Client: The target is an ABM domain-containing protein, possibly just one domain of it, with this sequence: MTTGTTTTVELTRFKVPADRADELLQARPAMIADFRADREGFLDAQLIRVDDETWLDVVWWRSSEDFAASREKGANLPGIKAFFAPIAELVSAEEGVTSDHIPGREISPPPVR

The starting design is a 66-residue minibinder: MFKDLVEKVAKELRAALPNSSESDLNGYRVGLAVIAAGYSQRGKTREQAEKRLRKDMEPYIAWGRR

Co-folded model of the target and the binder:
């Protein structure tokens, strides 16, 4: 077998009014907890602010099927609904597959005493 | 991404949930938009997406009435 180190990647771009950015960020931990509890195949997520109102949510999934199952559940849990509440517009939703991982440099140095 | 379909269904959801907060209603609307985006990406026709999306909104109505 080709050993699968590839993962499915969800890329969701959306608009949030700038004065609701803190609400979005405050709702993020509960949304992730709901994903961890309810979304089989959820691996990791990174929320990215592109500009004052534009955000990109990058979510890694074990498989395209796991991502599709999550997508069909939508806002089925309170933390997910609360995270969605400040979103004004869903700009795009894309799916990709990782092709490599080549680290550039260490970004989490050892803790200093 | 079937945006006008999502707006149509979201209006129906709002009518079914007259006591839900605007925050809750928007959470549901975005949830429907996410579901609809998935159908668009998988090549569903508008008619196929509408049929499925109306089925998908049934749990939102149940939750909103609690």
């Amino acid at each position: 077998m080709t050993t699968g180190t590839t993962t499915t990647v969800e890329l969701t771009r959306f608009k949030v009014p700038a004065d609701r950015a803190d609400e979005l960020l405050q709702a993020r931990p509960a949304m992730i907890a709901d994903f961890r509890a309810d979304r089989e195949g959820f691996l990791d997520a990174q929320l990215i602010r592109v500009d004052d109102e534009t955000w990109l949510d990058v979510v890694w999934w074990r498989s395209s099927e796991d991502f599709a199952a999550s997508r069909e559940k939508g806002a089925n849990l309170p933390g997910i609904k609360a995270f969605f509440a400040p979103i004004a517009e869903l700009v795009s939703a894309e799916e990709g597959v990782t092709s490599d991982h080549i680290p550039g440099r260490e970004i989490s140095p050892p803790p200093v005493r | 991404m079937f945006k006008d379909l999502v707006e149509k269904v979201a209006k129906e959801l709002r009518a079914a949930l007259p006591n839900s907060s605007e925050s809750d209603l928007n959470g549901y609307r975005v949830g429907l938009a996410v579901i609809a985006a998935g159908y668009s990406q998988r090549g569903k026709t508008r008619e196929q997406a509408e049929k499925r999306l109306r089925k998908d909104m049934e749990p939102y109505i149940a939750w909103g009435r609690r």

Where does it sit?

Consultant: On a site made of helices, loops and a strand. The binder's second helix lays V30 and V34 against the target's hydrophobic F84, I87 and L90. Binder N26 and R29 hydrogen-bond to the nearby target backbone, while binder D24 and Y28 engage target K81. All structures and outcomes here are computed predictions, not measurements.

Client: How does the first trial, M1W+G27Q+G31A+Y60L, fare?

Consultant: It scores far below the start, which remains the running best. Originally, binder M1 rests on the target strand and Y60 hydrogen-bonds to the backbone of target A75, while both glycines, in the second helix, skim target A75 and F84. The variant cannot be placed reliably. Crowding at the glycines is plausible, but no swap is isolated.

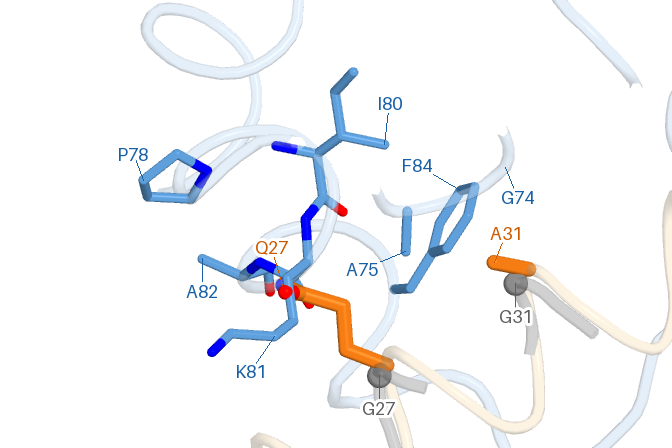
G27Q+G31A laid onto the earlier pose, with old side chains gray, new ones orange, and target residues including A75, K81 and F84 blue. Throughout, dashed lines are the polar contacts of just the one model drawn; the text counts only contacts that most of the models share.

Client: What about Y39R?

Consultant: It is predicted to boost binding greatly and becomes the running best. In the second helix, Y39 only grazes target E72, whereas arginine forms a salt bridge with it. That pairing probably outweighs binder A33 leaving target L90 and binder D56 coming near the like-charged E72.

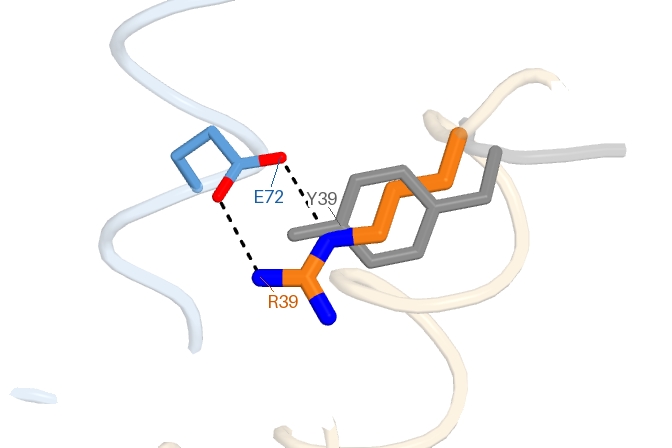
Y39R beside target E72.

Client: And D24T+R52K on top of that?

Consultant: The pair is computed to be strongly unfavorable. Binder D24 loses its salt bridge to target K81, and R52, in the third helix, loses its own to target E72. Neither replacement holds a contact, and binder Y28's hydrogen bond to K81 goes too. Lost charge at 24 or shorter reach at 52 could be responsible.

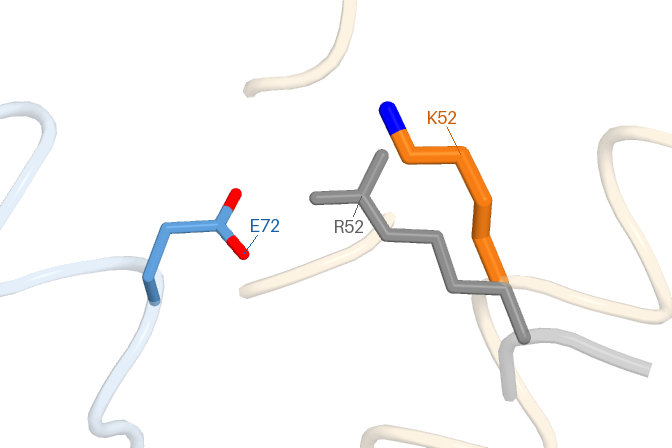
R52K near target E72.

Client: What does S23D+G27A+S40E+W63D do?

Consultant: It scores level with the running best and is not kept. Binder D23 pairs with target R20 but approaches the like-charged target E23. Binder A27 touches target K81, and position 40 stays out of contact. D63 trades tryptophan's spread over target N76, L77, P78 and K81 for a salt bridge to K81. Gains and losses may cancel.

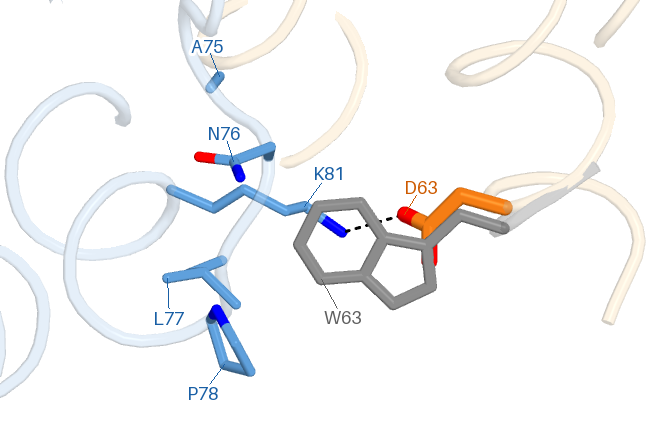
W63D with target N76, L77, P78 and K81.

Client: How about N26V+G31H?

Consultant: That is predicted to diminish binding sharply, leaving no trustworthy placement. Valine's side chain cannot make N26's hydrogen bonds to the backbone of target A85 and I87, and histidine adds a ring where glycine lies close to target G74, A75 and F84. Either might suffice.

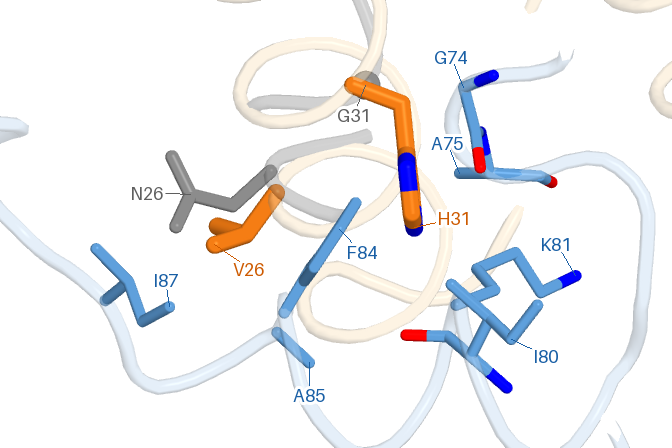
N26V+G31H laid onto the earlier pose, near target G74, A75, F84, A85 and I87.

Client: What happens with I35V alone?

Consultant: It scores far below the running best. In the second helix, I35 rests against target E72 and G74, while the shorter valine meets target R71. Binder W63 also loses its hold on target L77, P78 and K81, suggesting that a small trim shifts how the binder sits.

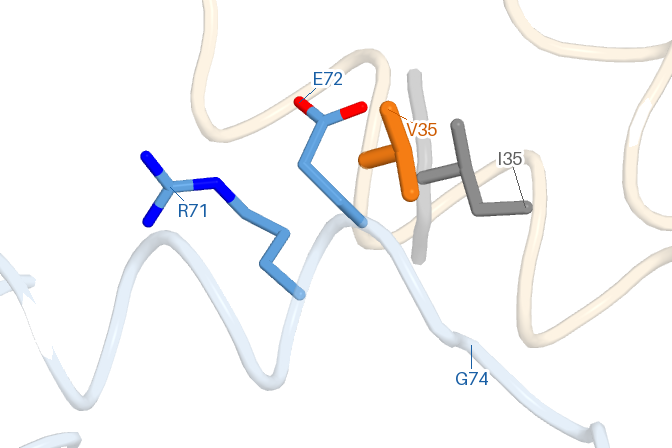
I35V among target R71, E72 and G74.

Client: And M1G+R39Y+Q41L+R52K?

Consultant: This set is computed to be favorable and becomes the running best. Q41, in the second helix, has no lasting partner, but leucine nestles against target F67, A93 and E94. Positions 39 and 52 give up their salt bridges to target E72 yet still lie against it, with K52 hydrogen-bonding to its backbone. Position 1 is free either way. The new hydrophobic contact is a plausible cause, though not an isolated one.

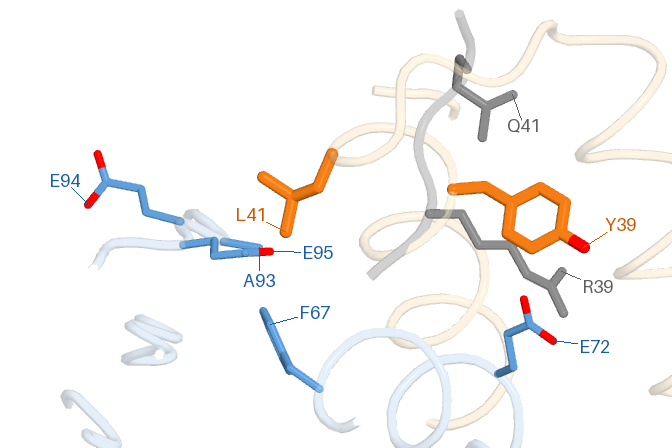
Q41L+R39Y near target F67, E72, A93 and E94, with the old binder laid onto the new pose.

Client: From there, what of I35V+W63D?

Consultant: It scores above the running best, and both swaps carry forward. V35 keeps touching target E72 but leaves G74, while D63, in the third helix, replaces broad aromatic contact with a salt bridge to target K81. Earlier, I35V alone scores poorly and W63D belongs to a neutral set, so their effects appear to depend on the surrounding sequence.

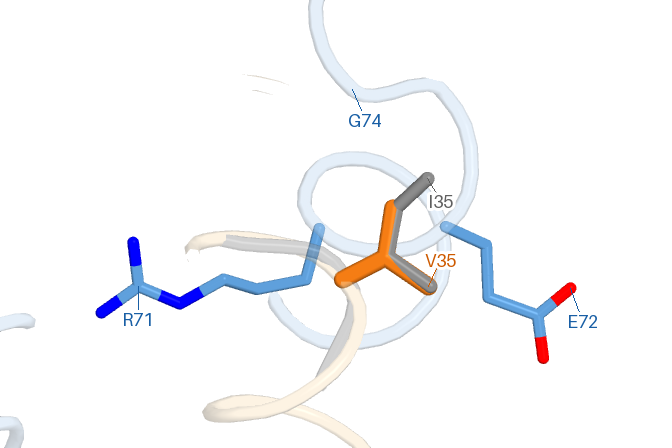
I35V with target R71, E72 and G74.

Client: How does L41F+K52E compare?

Consultant: It is computed to be highly unfavorable. Both positions lose their target contacts, and binder V34 comes away from target F84. Phenylalanine may fit leucine's spot poorly, and glutamate would be expected to repel target E72.

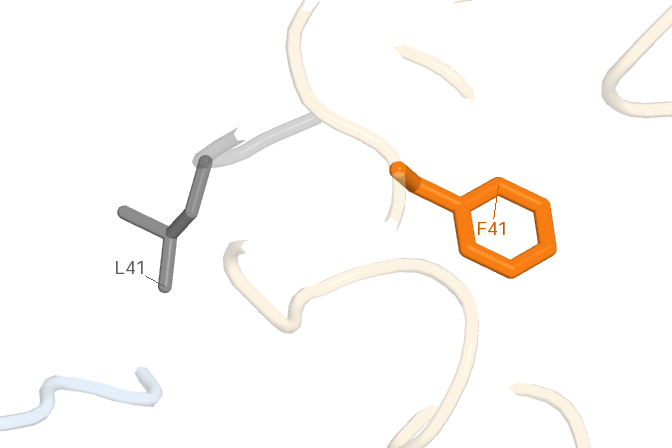
L41F with the old binder laid onto the new pose and no target residue near enough to draw.

Client: What about V30I?

Consultant: Predicted binding is essentially unchanged, so valine stays. Both side chains lean on target F84 and I87, although binder R29 loses its hydrogen bond to the I87 backbone. The patch seems to accept an extra methyl group without rewarding it.

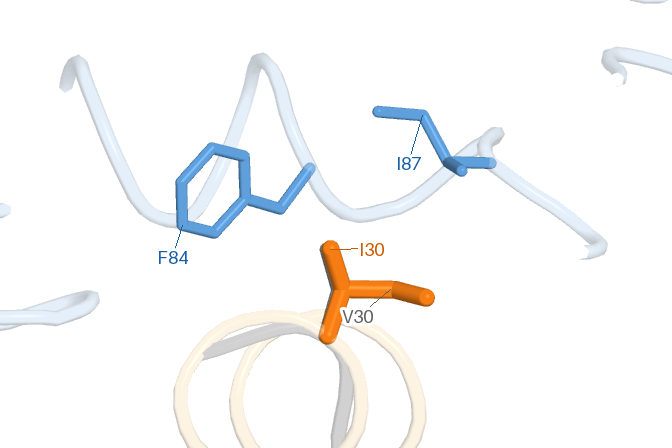
V30I against target F84 and I87.

Client: And G27Y+A33Y+Y60F+D63Y?

Consultant: It scores far below the running best, with no dependable model of the complex. Y60F removes the hydroxyl that can bond to the backbone of target A75, and D63Y removes the charge paired with target K81. Tyrosines also replace small residues at 27 and 33. Crowding and lost polar bonds could both contribute.

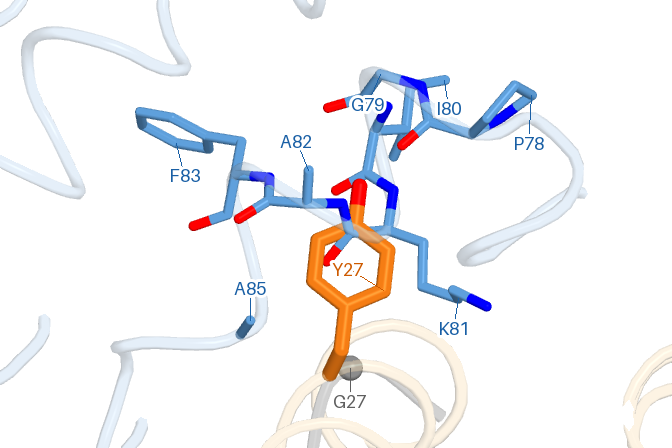
G27Y laid onto the earlier pose, near target P78, K81, A82 and A85.

Client: What comes of Y39H+Y60W?

Consultant: It is predicted to diminish binding greatly. Binder position 39 switches from target E72 to E95. W60 lies against target G74 and A75 but lacks tyrosine's backbone hydrogen bond. Binder L41 also leaves target F67 and A93, so the new contacts may come at the cost of the overall fit.

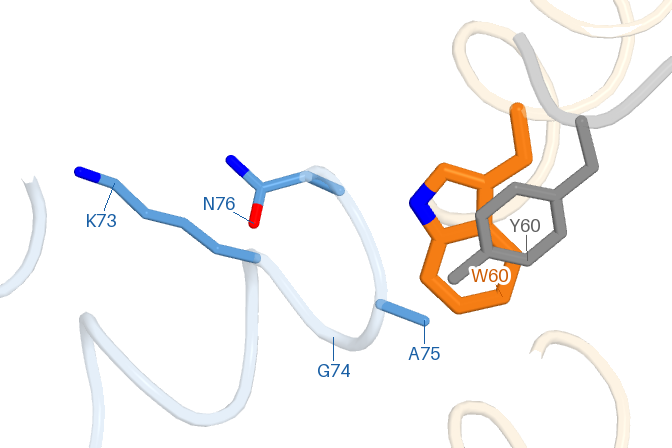
Y60W beside target K73, G74, A75 and N76.

Client: How about G27T+A37I+L41N+K52N?

Consultant: That trial is computed to be very unfavorable. T27 gains a hydrogen bond to the backbone of target K81, and I37 reaches target L90 and A93. However, N41 only brushes A93, N52 lets go of target E72, and binder D24 and Y28 lose K81. The added contacts apparently fail to replace the established ones.

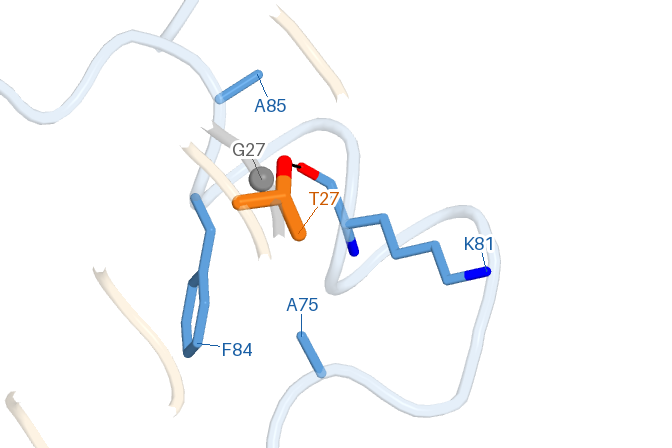
G27T among target A75, K81, F84 and A85.

Client: What does S23F+Y28W+L41F+Y60D give?

Consultant: It scores far below the running best, and its position on the target is uncertain. The swaps replace the tyrosines bonded to target K81 and A75, enlarge the leucine beside target F67, and put a ring near target R20 and E23. Their separate costs cannot be told apart.

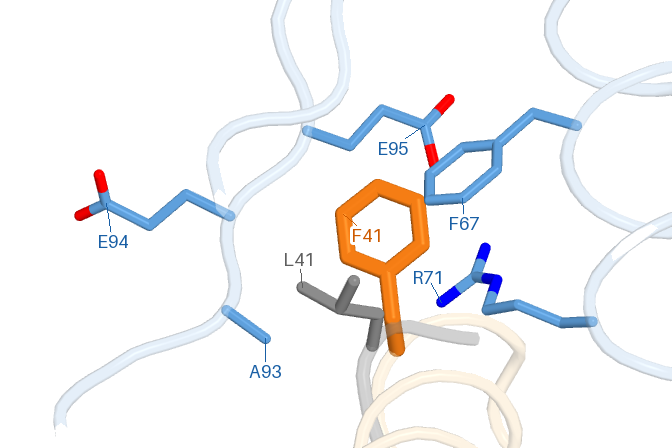
L41F with target F67, R71, A93, E94 and E95.

Client: And S23M+V30Y+G31V+V35E?

Consultant: This is predicted to diminish binding severely, again without a reliable placement. Binder S23 is peripheral, but V30 and G31 face target F84, where much more bulk may not fit. V35E also puts a negative charge where valine touches target E72. These are possible causes only.

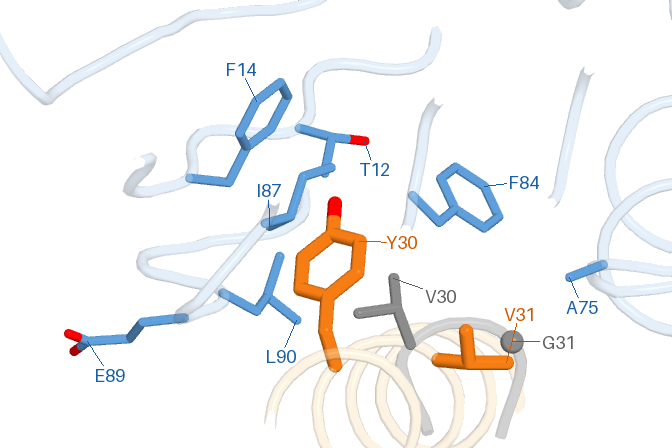
V30Y+G31V near target A75, F84, I87 and L90.

Client: How does L41F+K52R do?

Consultant: It is computed to be unfavorable. R52 keeps lysine's contacts with target E72 and adds a salt bridge, but F41 shifts off target F67 and A93 to lie against E94 and E95. Lost hydrophobic packing is the likelier cost, though the swaps come together.

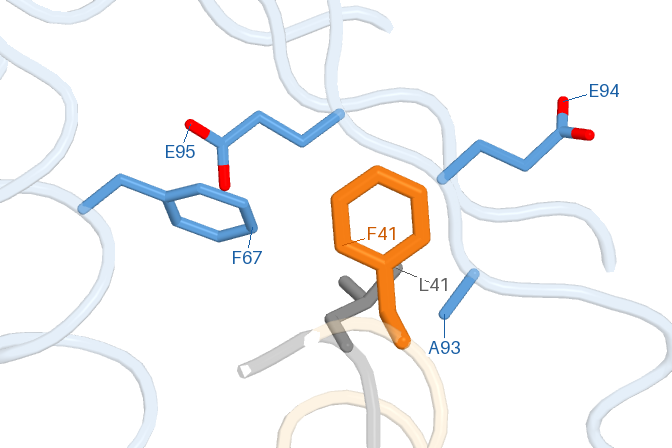
L41F beside target F67, A93, E94 and E95.

Client: What about S23I?

Consultant: It scores below the running best. Serine, in the second helix, lightly brushes target R20, E23 and A85, and isoleucine brushes only A85. A hydrophobic group may suit this charged edge poorly, but such faint contacts do not really explain the result.

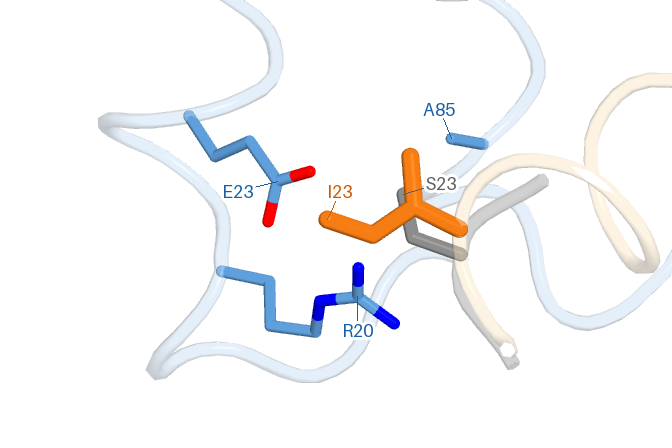
S23I near target R20, E23 and A85.

Client: And K3Y+A33Y?

Consultant: The pair is computed to be neutral and is not kept. K3, in the first helix, gives up its salt bridge to target E89, and both tyrosines settle against target L90. Binder R29 also loses its bond to the backbone of target I87. New packing may offset the polar losses.

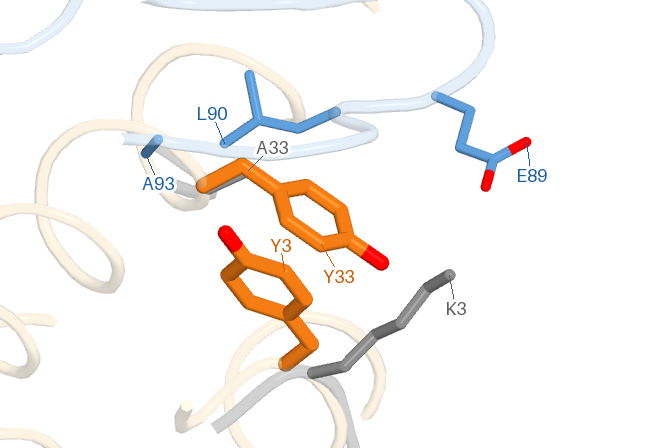
K3Y+A33Y with target E89, L90 and A93.

Client: What happens with R29L+D63N?

Consultant: It is predicted to diminish binding. Leucine cannot supply R29's hydrogen bonds to the backbone of target I87 and A88, and uncharged asparagine loses the salt bridge to target K81. Binder K3 also parts from target E89. Either swap could account for the drop.

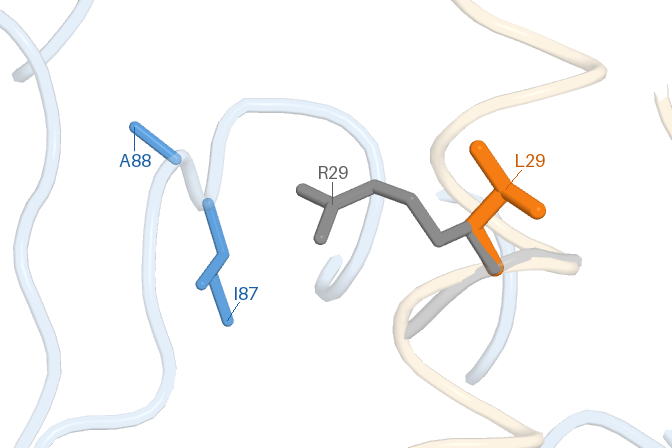
R29L beside target I87 and A88.

Client: Which design ranks highest overall?

Consultant: The one carrying M1G+I35V+Q41L+R52K+W63D, with tyrosine restored at 39. It scores far above the start, and its interface is predicted with confidence: GFKDLVEKVAKELRAALPNSSESDLNGYRVGLAVVAAGYSLRGKTREQAEKKLRKDMEPYIADGRR

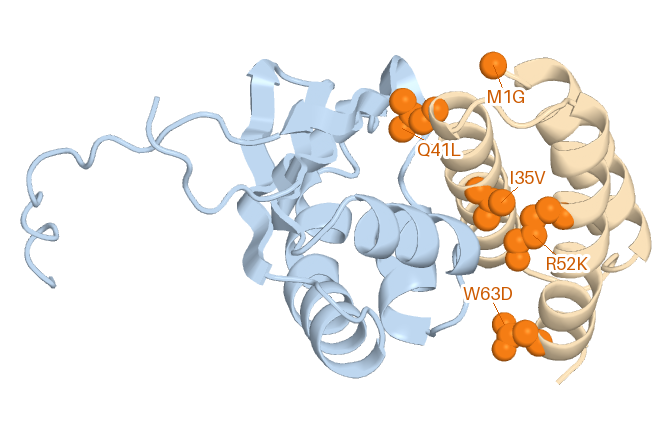
The whole final complex, with the target pale blue, the binder pale orange, and side chains that differ from the start as orange spheres.

Client: So what does this target want from a binder?

Consultant: The predictions favor a second helix with moderately sized aliphatic side chains: valine or isoleucine at 30 and valine at 34 against target F84, and leucine at 41 against target F67 and A93. They favor little bulk between these contacts and the target's loop, with glycine at 31 and glycine or perhaps alanine at 27.

Around that core, they favor matched polar groups. Binder D24, Y28 and D63 gather around target K81. Binder N26 and R29 bond to the target backbone at A85, I87 and A88, and Y60 does so at A75. Target E72 is met by binder V35, Y39 and K52, although the preferred residues at 35 and 39 appear to depend on context. Binder positions 3 and 33 look more forgiving.

They disfavor bulk at 27 or 31, phenylalanine or asparagine at 41, isoleucine at 23, acids facing target E72, and replacing Y60 or the other backbone-bonding side chains. Most of that evidence comes from combined swaps, so these are recurring patterns in the predictions and not proven effects of single residues.